Student: The target is D,D-heptose 1,7-bisphosphate phosphatase, with this sequence: MKLIILDRDGVLNHDRDDFVKSADEWVPIEGSMDAVAFLKQADYTVVVATNQSGIGRHYFTMQDLNEMHEKLHRLAREAGGGIDGIWFCPHTDSARCHCRKPKPGMVEDILDRFNMSAEGVYMVGDSLRDLQAIAAVGGQPVLVLTGKGKKTLAAGGLPENTQVFDDLLAFAKHLNTQPAPQQDALCSG

The starting minibinder is: MVIIIFYEDDPEYKESKKIFEELKEKYLKENGGKLTKEQYNKLIDEFYEELDKRGLEGDYHFIEDN

Here is the predicted structure of the unmutated complex.
């Protein structure tokens, strides 16, 4: 099985400083729905792991969140792809929890449900916490430069072996040109 | 509809889970043994309100069940 875990905000959709609080505010990043279609065509299981503190802060309801994710599913299907599952953490930064990235709780649950080890599993994010969550279990961090990604890159401190791409579509196209699992420069020769 | 996943090593696990299960039983009883997505969403929102009232945070996340 081939598995990719995606962050939502800043990877699939445009992030907002004042939170994405409704389906109307949920706007796909250009190319991201096509990227999901490329990943599905390459036989990846594609799931989302997202911190959604707006729930814990009472900025929006579970109904609001469900409507955002219905929009995501619809747009992914219209592009010829799909999202195989969505995990989300409702807690704020101050909460004592296991699931809010950079903690690996959601990633661990994803791996358990698919009966997989972390080896060869990509996680794509725009923030250090995404990269740390997958690195904590031995998976493969991927940084995209959409959302907060340029700021994340500039700040440094990325986990070892972090791969960097301009956006999700660039990453998806790169995978279509590589054997699975992805290998370092020894295979480029 | 979403699935709630509790972390069993949470010191608040027994209390948080009990609150959720009692609310779920109330909603099921009031709605003929099944919940629509909308009723389940209201259940989750009420769960958050109850945790706040008791000064609890809980340790859990959600999976979208499709």

Every structure and outcome here is a computed prediction, and none comes from measurement.

Is it correct to say that the binder variant with Val2Trp and Tyr7Val is predicted to outperform the starting baseline?

Tutor: No, it is predicted to underperform badly. In the baseline, Val2 rests against the target's Phe88, while Tyr7 lies against the target's His98, Cys99 and Gly105 and hydrogen-bonds to the Gly105 backbone. The variant cannot be placed reliably on the target, and either swap could be responsible.

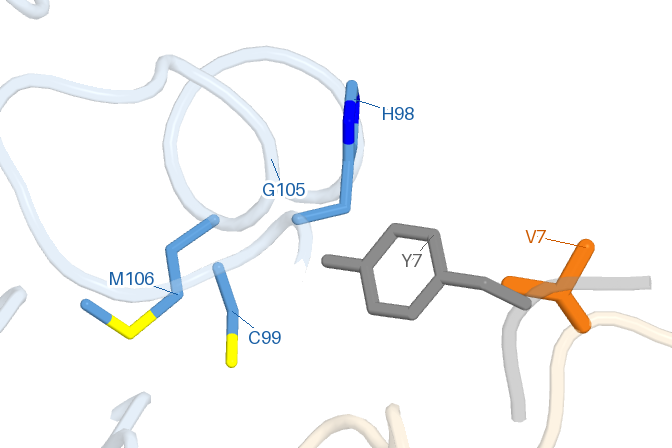
Tyr7Val overlaid on the baseline pose, with the old side chain gray, the new one orange, and target His98, Cys99, Gly105 and Met106 blue. Here and below, any dashes link polar atoms that lie close in one sampled model; the text goes by what most predictions agree on, which may be fewer bonds.

Student: Asp52Gln: keep or toss, binding-wise?

Tutor: Keep; predicted binding improves, making this the baseline. Asp52, in the binder's second helix, hydrogen-bonds to the target's His58. Glutamine retains that bond and also leans against the histidine, so its extra length probably gives a closer fit.

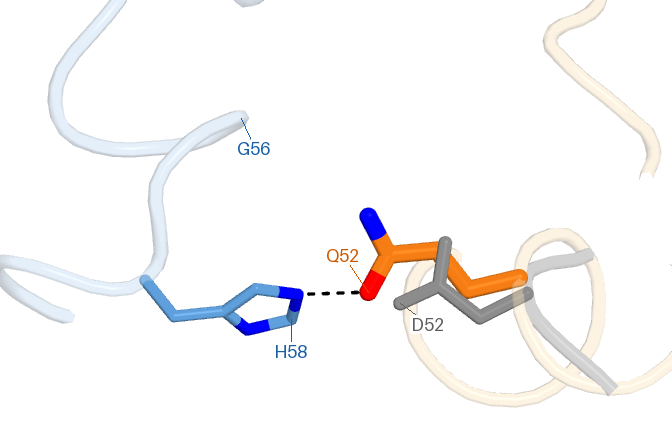
Asp52Gln with target Gly56 and His58.

Student: Assuming the Val2Leu variant were built, would it beat the baseline?

Tutor: Probably not; it is predicted to fall short. Leucine in this binder loop keeps valine's contact with the target's Phe88 and reaches the target's Met62 too. The contacts don't explain the decline.

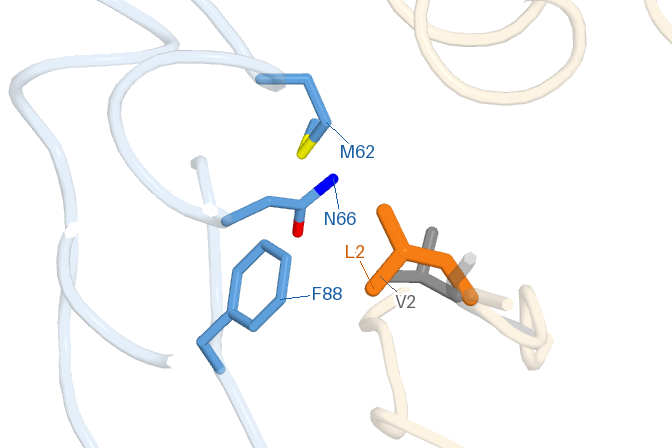
Val2Leu with target Met62, Asn66 and Phe88.

Student: Is it correct to expect Ile3Glu with Ile5Lys to outperform the baseline?

Tutor: Correct; modelled binding improves, and both swaps stay. In the binder's first strand, Ile3 has no lasting target contact and Ile5 only grazes the target's Asp109. Now Glu3 forms a salt bridge with the target's Arg113, and Lys5 forms one with Asp109. Pairing opposite charges plausibly explains the gain. Elsewhere, binder Asp9 gains a hydrogen bond to target His98, while binder Tyr60 loses its backbone bond to target His91.

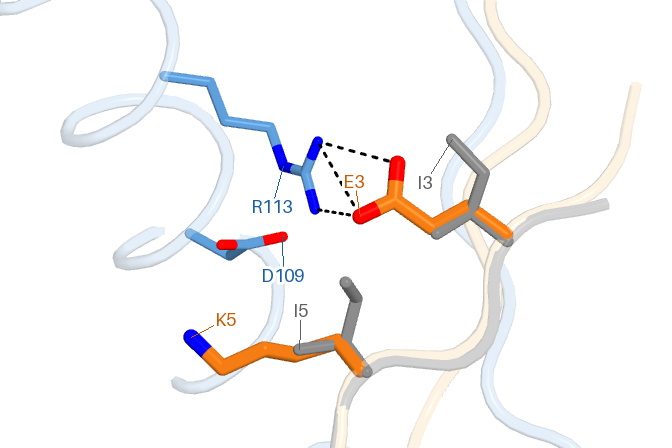
Ile3Glu and Ile5Lys with target Asp109 and Arg113.

Student: Tyr7Asn: keep or toss?

Tutor: Toss; predicted binding is far worse. Asparagine can form hydrogen bonds, but it probably lacks the reach and broad ring that tyrosine lays against the target's His98, Cys99 and Gly105. No dependable bound arrangement emerges, so its own contacts are unknown.

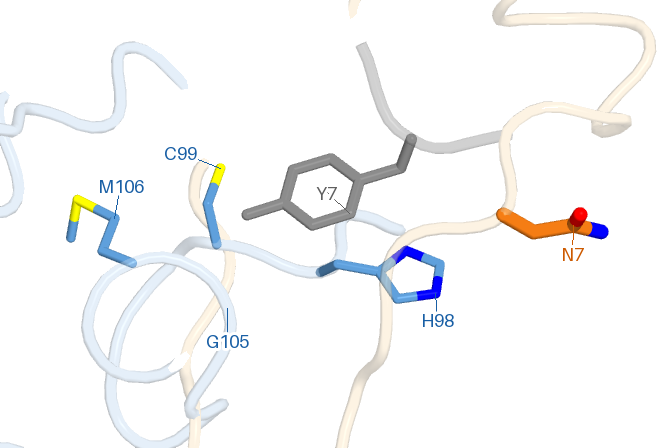
Tyr7Asn overlaid on the baseline pose, with target His98, Cys99, Gly105 and Met106.

Student: If the Glu3Gly variant were made, would it beat the baseline?

Tutor: Probably not; it is expected to bind less well. The salt bridge to the target's Arg113 disappears, and glycine offers nothing in its place. That suggests Glu3 contributes in its own right, although glycine may also loosen the binder's strand.

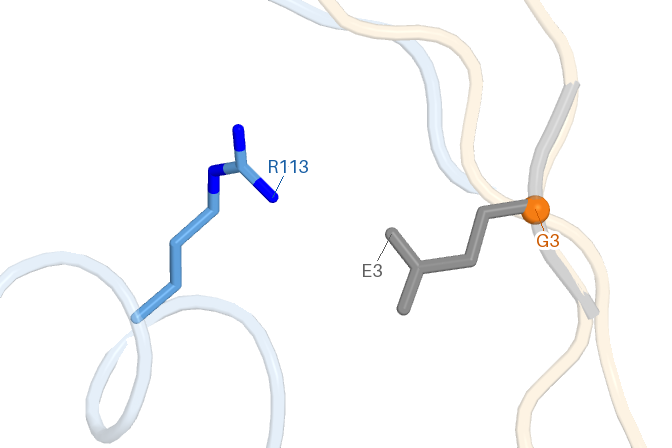
Glu3Gly with target Arg113.

Student: Is it correct to say that Lys37His with Ile63Phe outperforms the baseline?

Tutor: No, it underperforms in the prediction. Lys37, in the binder's second helix, touches target Asn66 and forms a salt bridge with target Glu70; histidine does neither. In the second strand, Phe63 meets target Trp87 and Arg113, as isoleucine does. Binder Glu3 loses its bridge to Arg113, and a backbone bond to target His91 passes from binder Gly58 to Tyr60. The larger ring may disturb Arg113, but the two swaps' effects can't be separated.

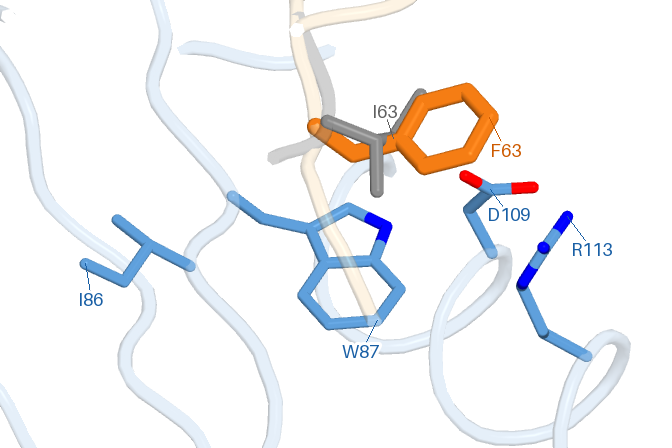
Ile63Phe with target Ile86, Trp87, Asp109 and Arg113.

Student: Val2Leu, now alongside Glu3 and Lys5: keep or toss?

Tutor: Toss; computed binding worsens again. Here valine only brushes the target's Met62, Asn66 and Phe88, whereas leucine presses against Met62 and Phe88. The position seems to suit the smaller side chain, though the contacts don't show why.

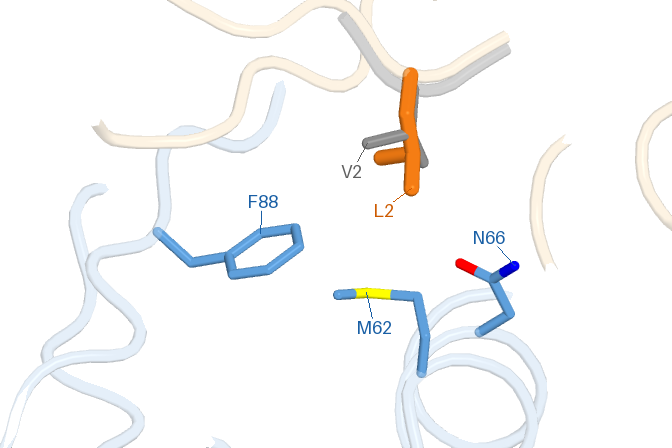
Val2Leu beside target Met62, Asn66 and Phe88.

Student: Assuming the His61Phe variant were built, would it beat the baseline?

Tutor: Probably not; it is predicted to fall far short. His61, in the binder's second strand, nestles against the target's Cys99, Met106 and Asp109 and hydrogen-bonds to Asp109. Phenylalanine keeps those neighbours and adds target Trp87, but cannot make the bond, which likely leaves the carboxylate beside a greasy ring. Binder Tyr7 also loses touch with target Cys99 and Gly105, and binder Asp9 loses its bond to target His98.

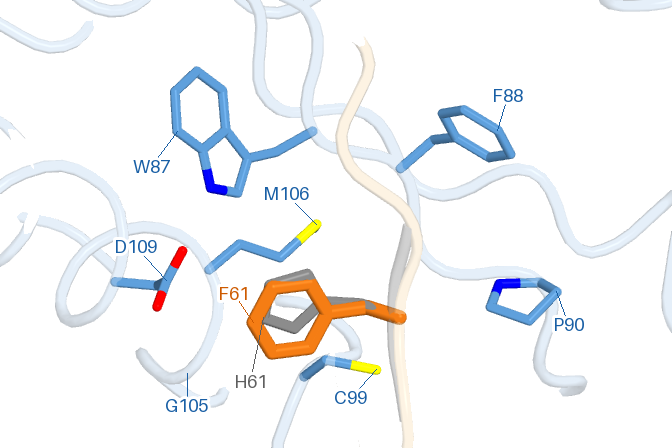
His61Phe among target residues including Trp87, Cys99, Met106 and Asp109.

Student: Is it correct to expect Tyr7Glu with Asp45Ser to outperform the baseline?

Tutor: No, predicted binding is weaker. Glu7 holds none of tyrosine's contacts. In the binder's second helix, Asp45 skims the target's Thr61 and Met62, and serine skims only Met62. Other contacts shift both ways: binder Asn41 lets go of target Met62 and Gln63, for example, while binder Glu57 gains a salt bridge to target Arg96. Losing the ring is a likely cause, but this variant doesn't isolate it.

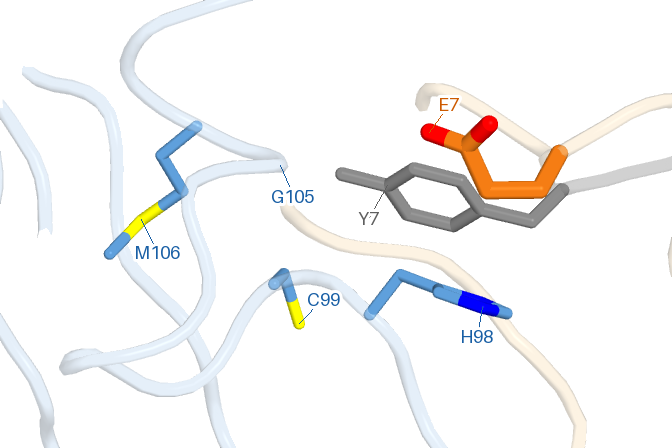
Tyr7Glu with target His98, Cys99, Gly105 and Met106.

Student: Tyr7Ser: keep or toss, binding-wise?

Tutor: Toss; modelled binding worsens sharply. Serine has a hydroxyl, as tyrosine does, but seems too short to reach the target's Gly105 backbone or cover His98 and Cys99, and it makes no stable contact. The binder's Asp9, Glu64 and Asn66 also lose hydrogen bonds to the target.

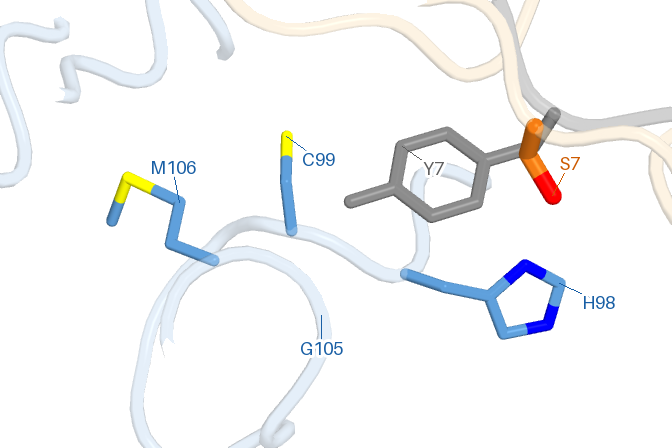
Tyr7Ser with target His98, Cys99, Gly105 and Met106.

Student: If a variant with Lys37Thr and Asp65Leu were built, would it beat the baseline?

Tutor: Most likely, yes; predicted binding improves, and both swaps join the baseline. Asp65, in the binder's second strand, hardly reaches the target's Asp84 and Gly85, whereas leucine settles against the target's Trp87 and Arg113. Binder Asn66 also gains contact with target His73 and Asp84. Thr37 gives up the bridge to target Glu70 and only grazes the target's Asn66. Nonpolar packing against the tryptophan ring and arginine stem may outweigh that loss, though neither swap is tested alone.

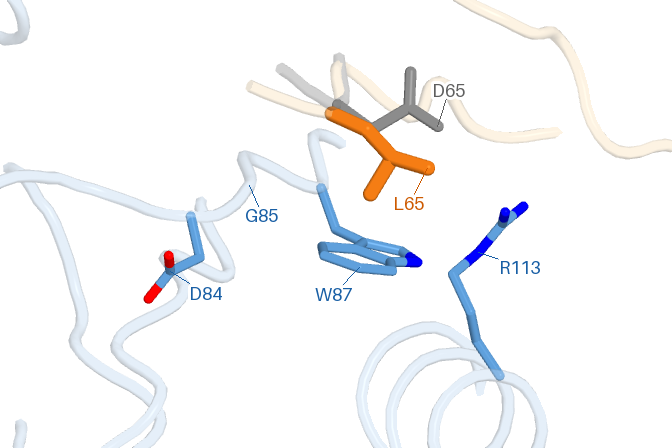
Asp65Leu with target Asp84, Gly85, Trp87 and Arg113.

Student: Is it correct to say that Asp45Thr outperforms this baseline?

Tutor: No, it is predicted to underperform. In this baseline, Asp45 sits against the target's Thr61 and Met62 and hydrogen-bonds to the Met62 backbone. Threonine keeps only the packing with Met62, so the carboxylate probably suits that backbone better. Binder Val2 and Asn41 also lose packing contacts, although binder Tyr48 gains a bond to the backbone of target Ile55.

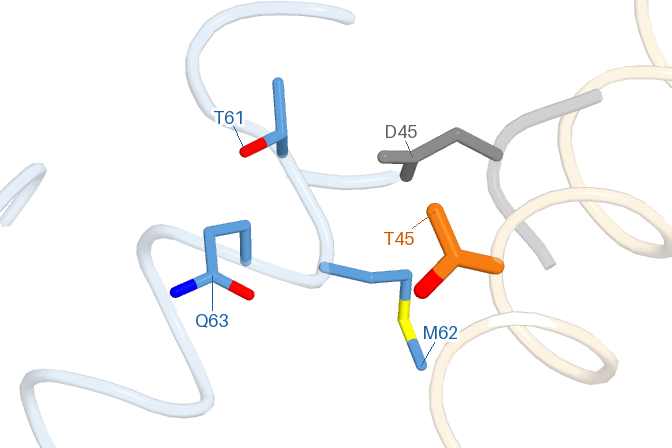
Asp45Thr with target Thr61, Met62 and Gln63.

Student: Asp59Ile: keep or toss?

Tutor: Toss; expected binding is much worse. Asp59, in the loop before the binder's second strand, touches the target's Cys97 and His98 and hydrogen-bonds to both the backbone and side chain of His98. Isoleucine's side chain can make neither bond, which may be why the variant has no reliable placement.

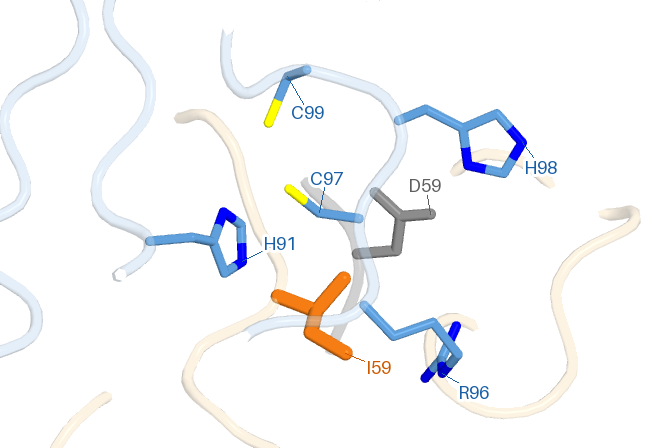
Asp59Ile overlaid on the baseline pose, with target residues including Cys97 and His98.

Student: Assuming the Tyr48Ile variant were built, would it beat the baseline?

Tutor: Most likely, yes; it is predicted to bind better and becomes the baseline. Tyr48, in the binder's second helix, lies against the target's Ile55, Gly56 and His58 and bonds to the Gly56 backbone. Isoleucine only lightly touches target Ile55 and Pro90. Binder Glu64 gains packing and a hydrogen bond with target His69, while binder Asp9 loses its bond to target His98 and binder Gln52 its packing against target His58. The local contacts don't explain the gain; perhaps the smaller side chain lets the binder settle differently.

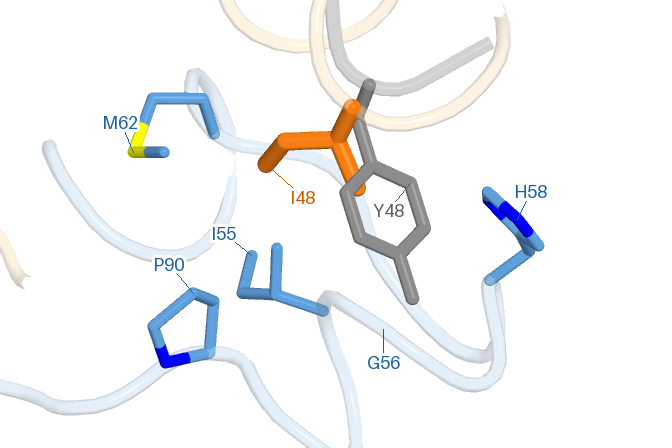
Tyr48Ile with target Ile55, Gly56, His58, Met62 and Pro90.

Student: Which design ranks best overall?

Tutor: The one carrying Ile3Glu, Ile5Lys, Lys37Thr, Tyr48Ile, Asp52Gln and Asp65Leu, which is predicted to bind far better than the start. Its sequence is: MVEIKFYEDDPEYKESKKIFEELKEKYLKENGGKLTTEQYNKLIDEFIEELQKRGLEGDYHFIELN

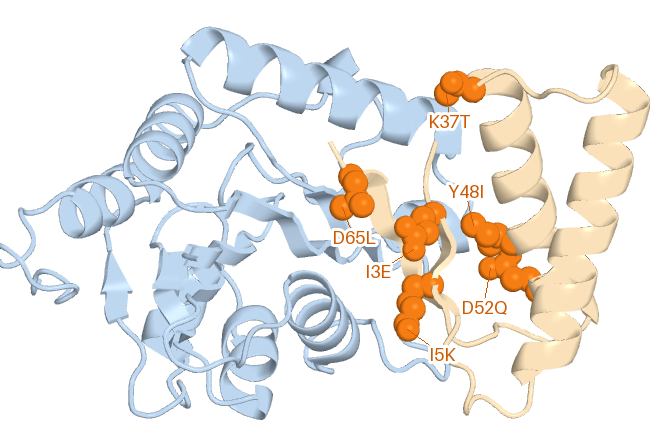
The final complex, with the target pale blue, the binder pale orange, and side chains that differ from the start as orange spheres.

Student: What does this target want from a binder?

Tutor: The predictions favor a strand that pairs backbone to backbone with the target, binder Phe62 with target Phe88 and binder Glu64 with target Ile86. Nearby, they depend strongly on side chains that combine packing with hydrogen bonding: binder Tyr7 at target Gly105, binder Asp59 at target His98, and binder His61 at target Asp109.

Around that core, they favor binder Glu3 and Lys5 facing opposite charges on target Arg113 and Asp109, and nonpolar Leu65, tested together with Thr37, against target Trp87. Along the binder's second helix, they prefer aspartate at 45 for the target's Met62 backbone, isoleucine over tyrosine at 48, and glutamine at 52 for the target's His58.

They argue against shrinking binder Tyr7, making positions 59 or 61 nonpolar, removing the carboxylates at 3 or 45, and enlarging Val2, where extra contact comes with weaker predicted binding.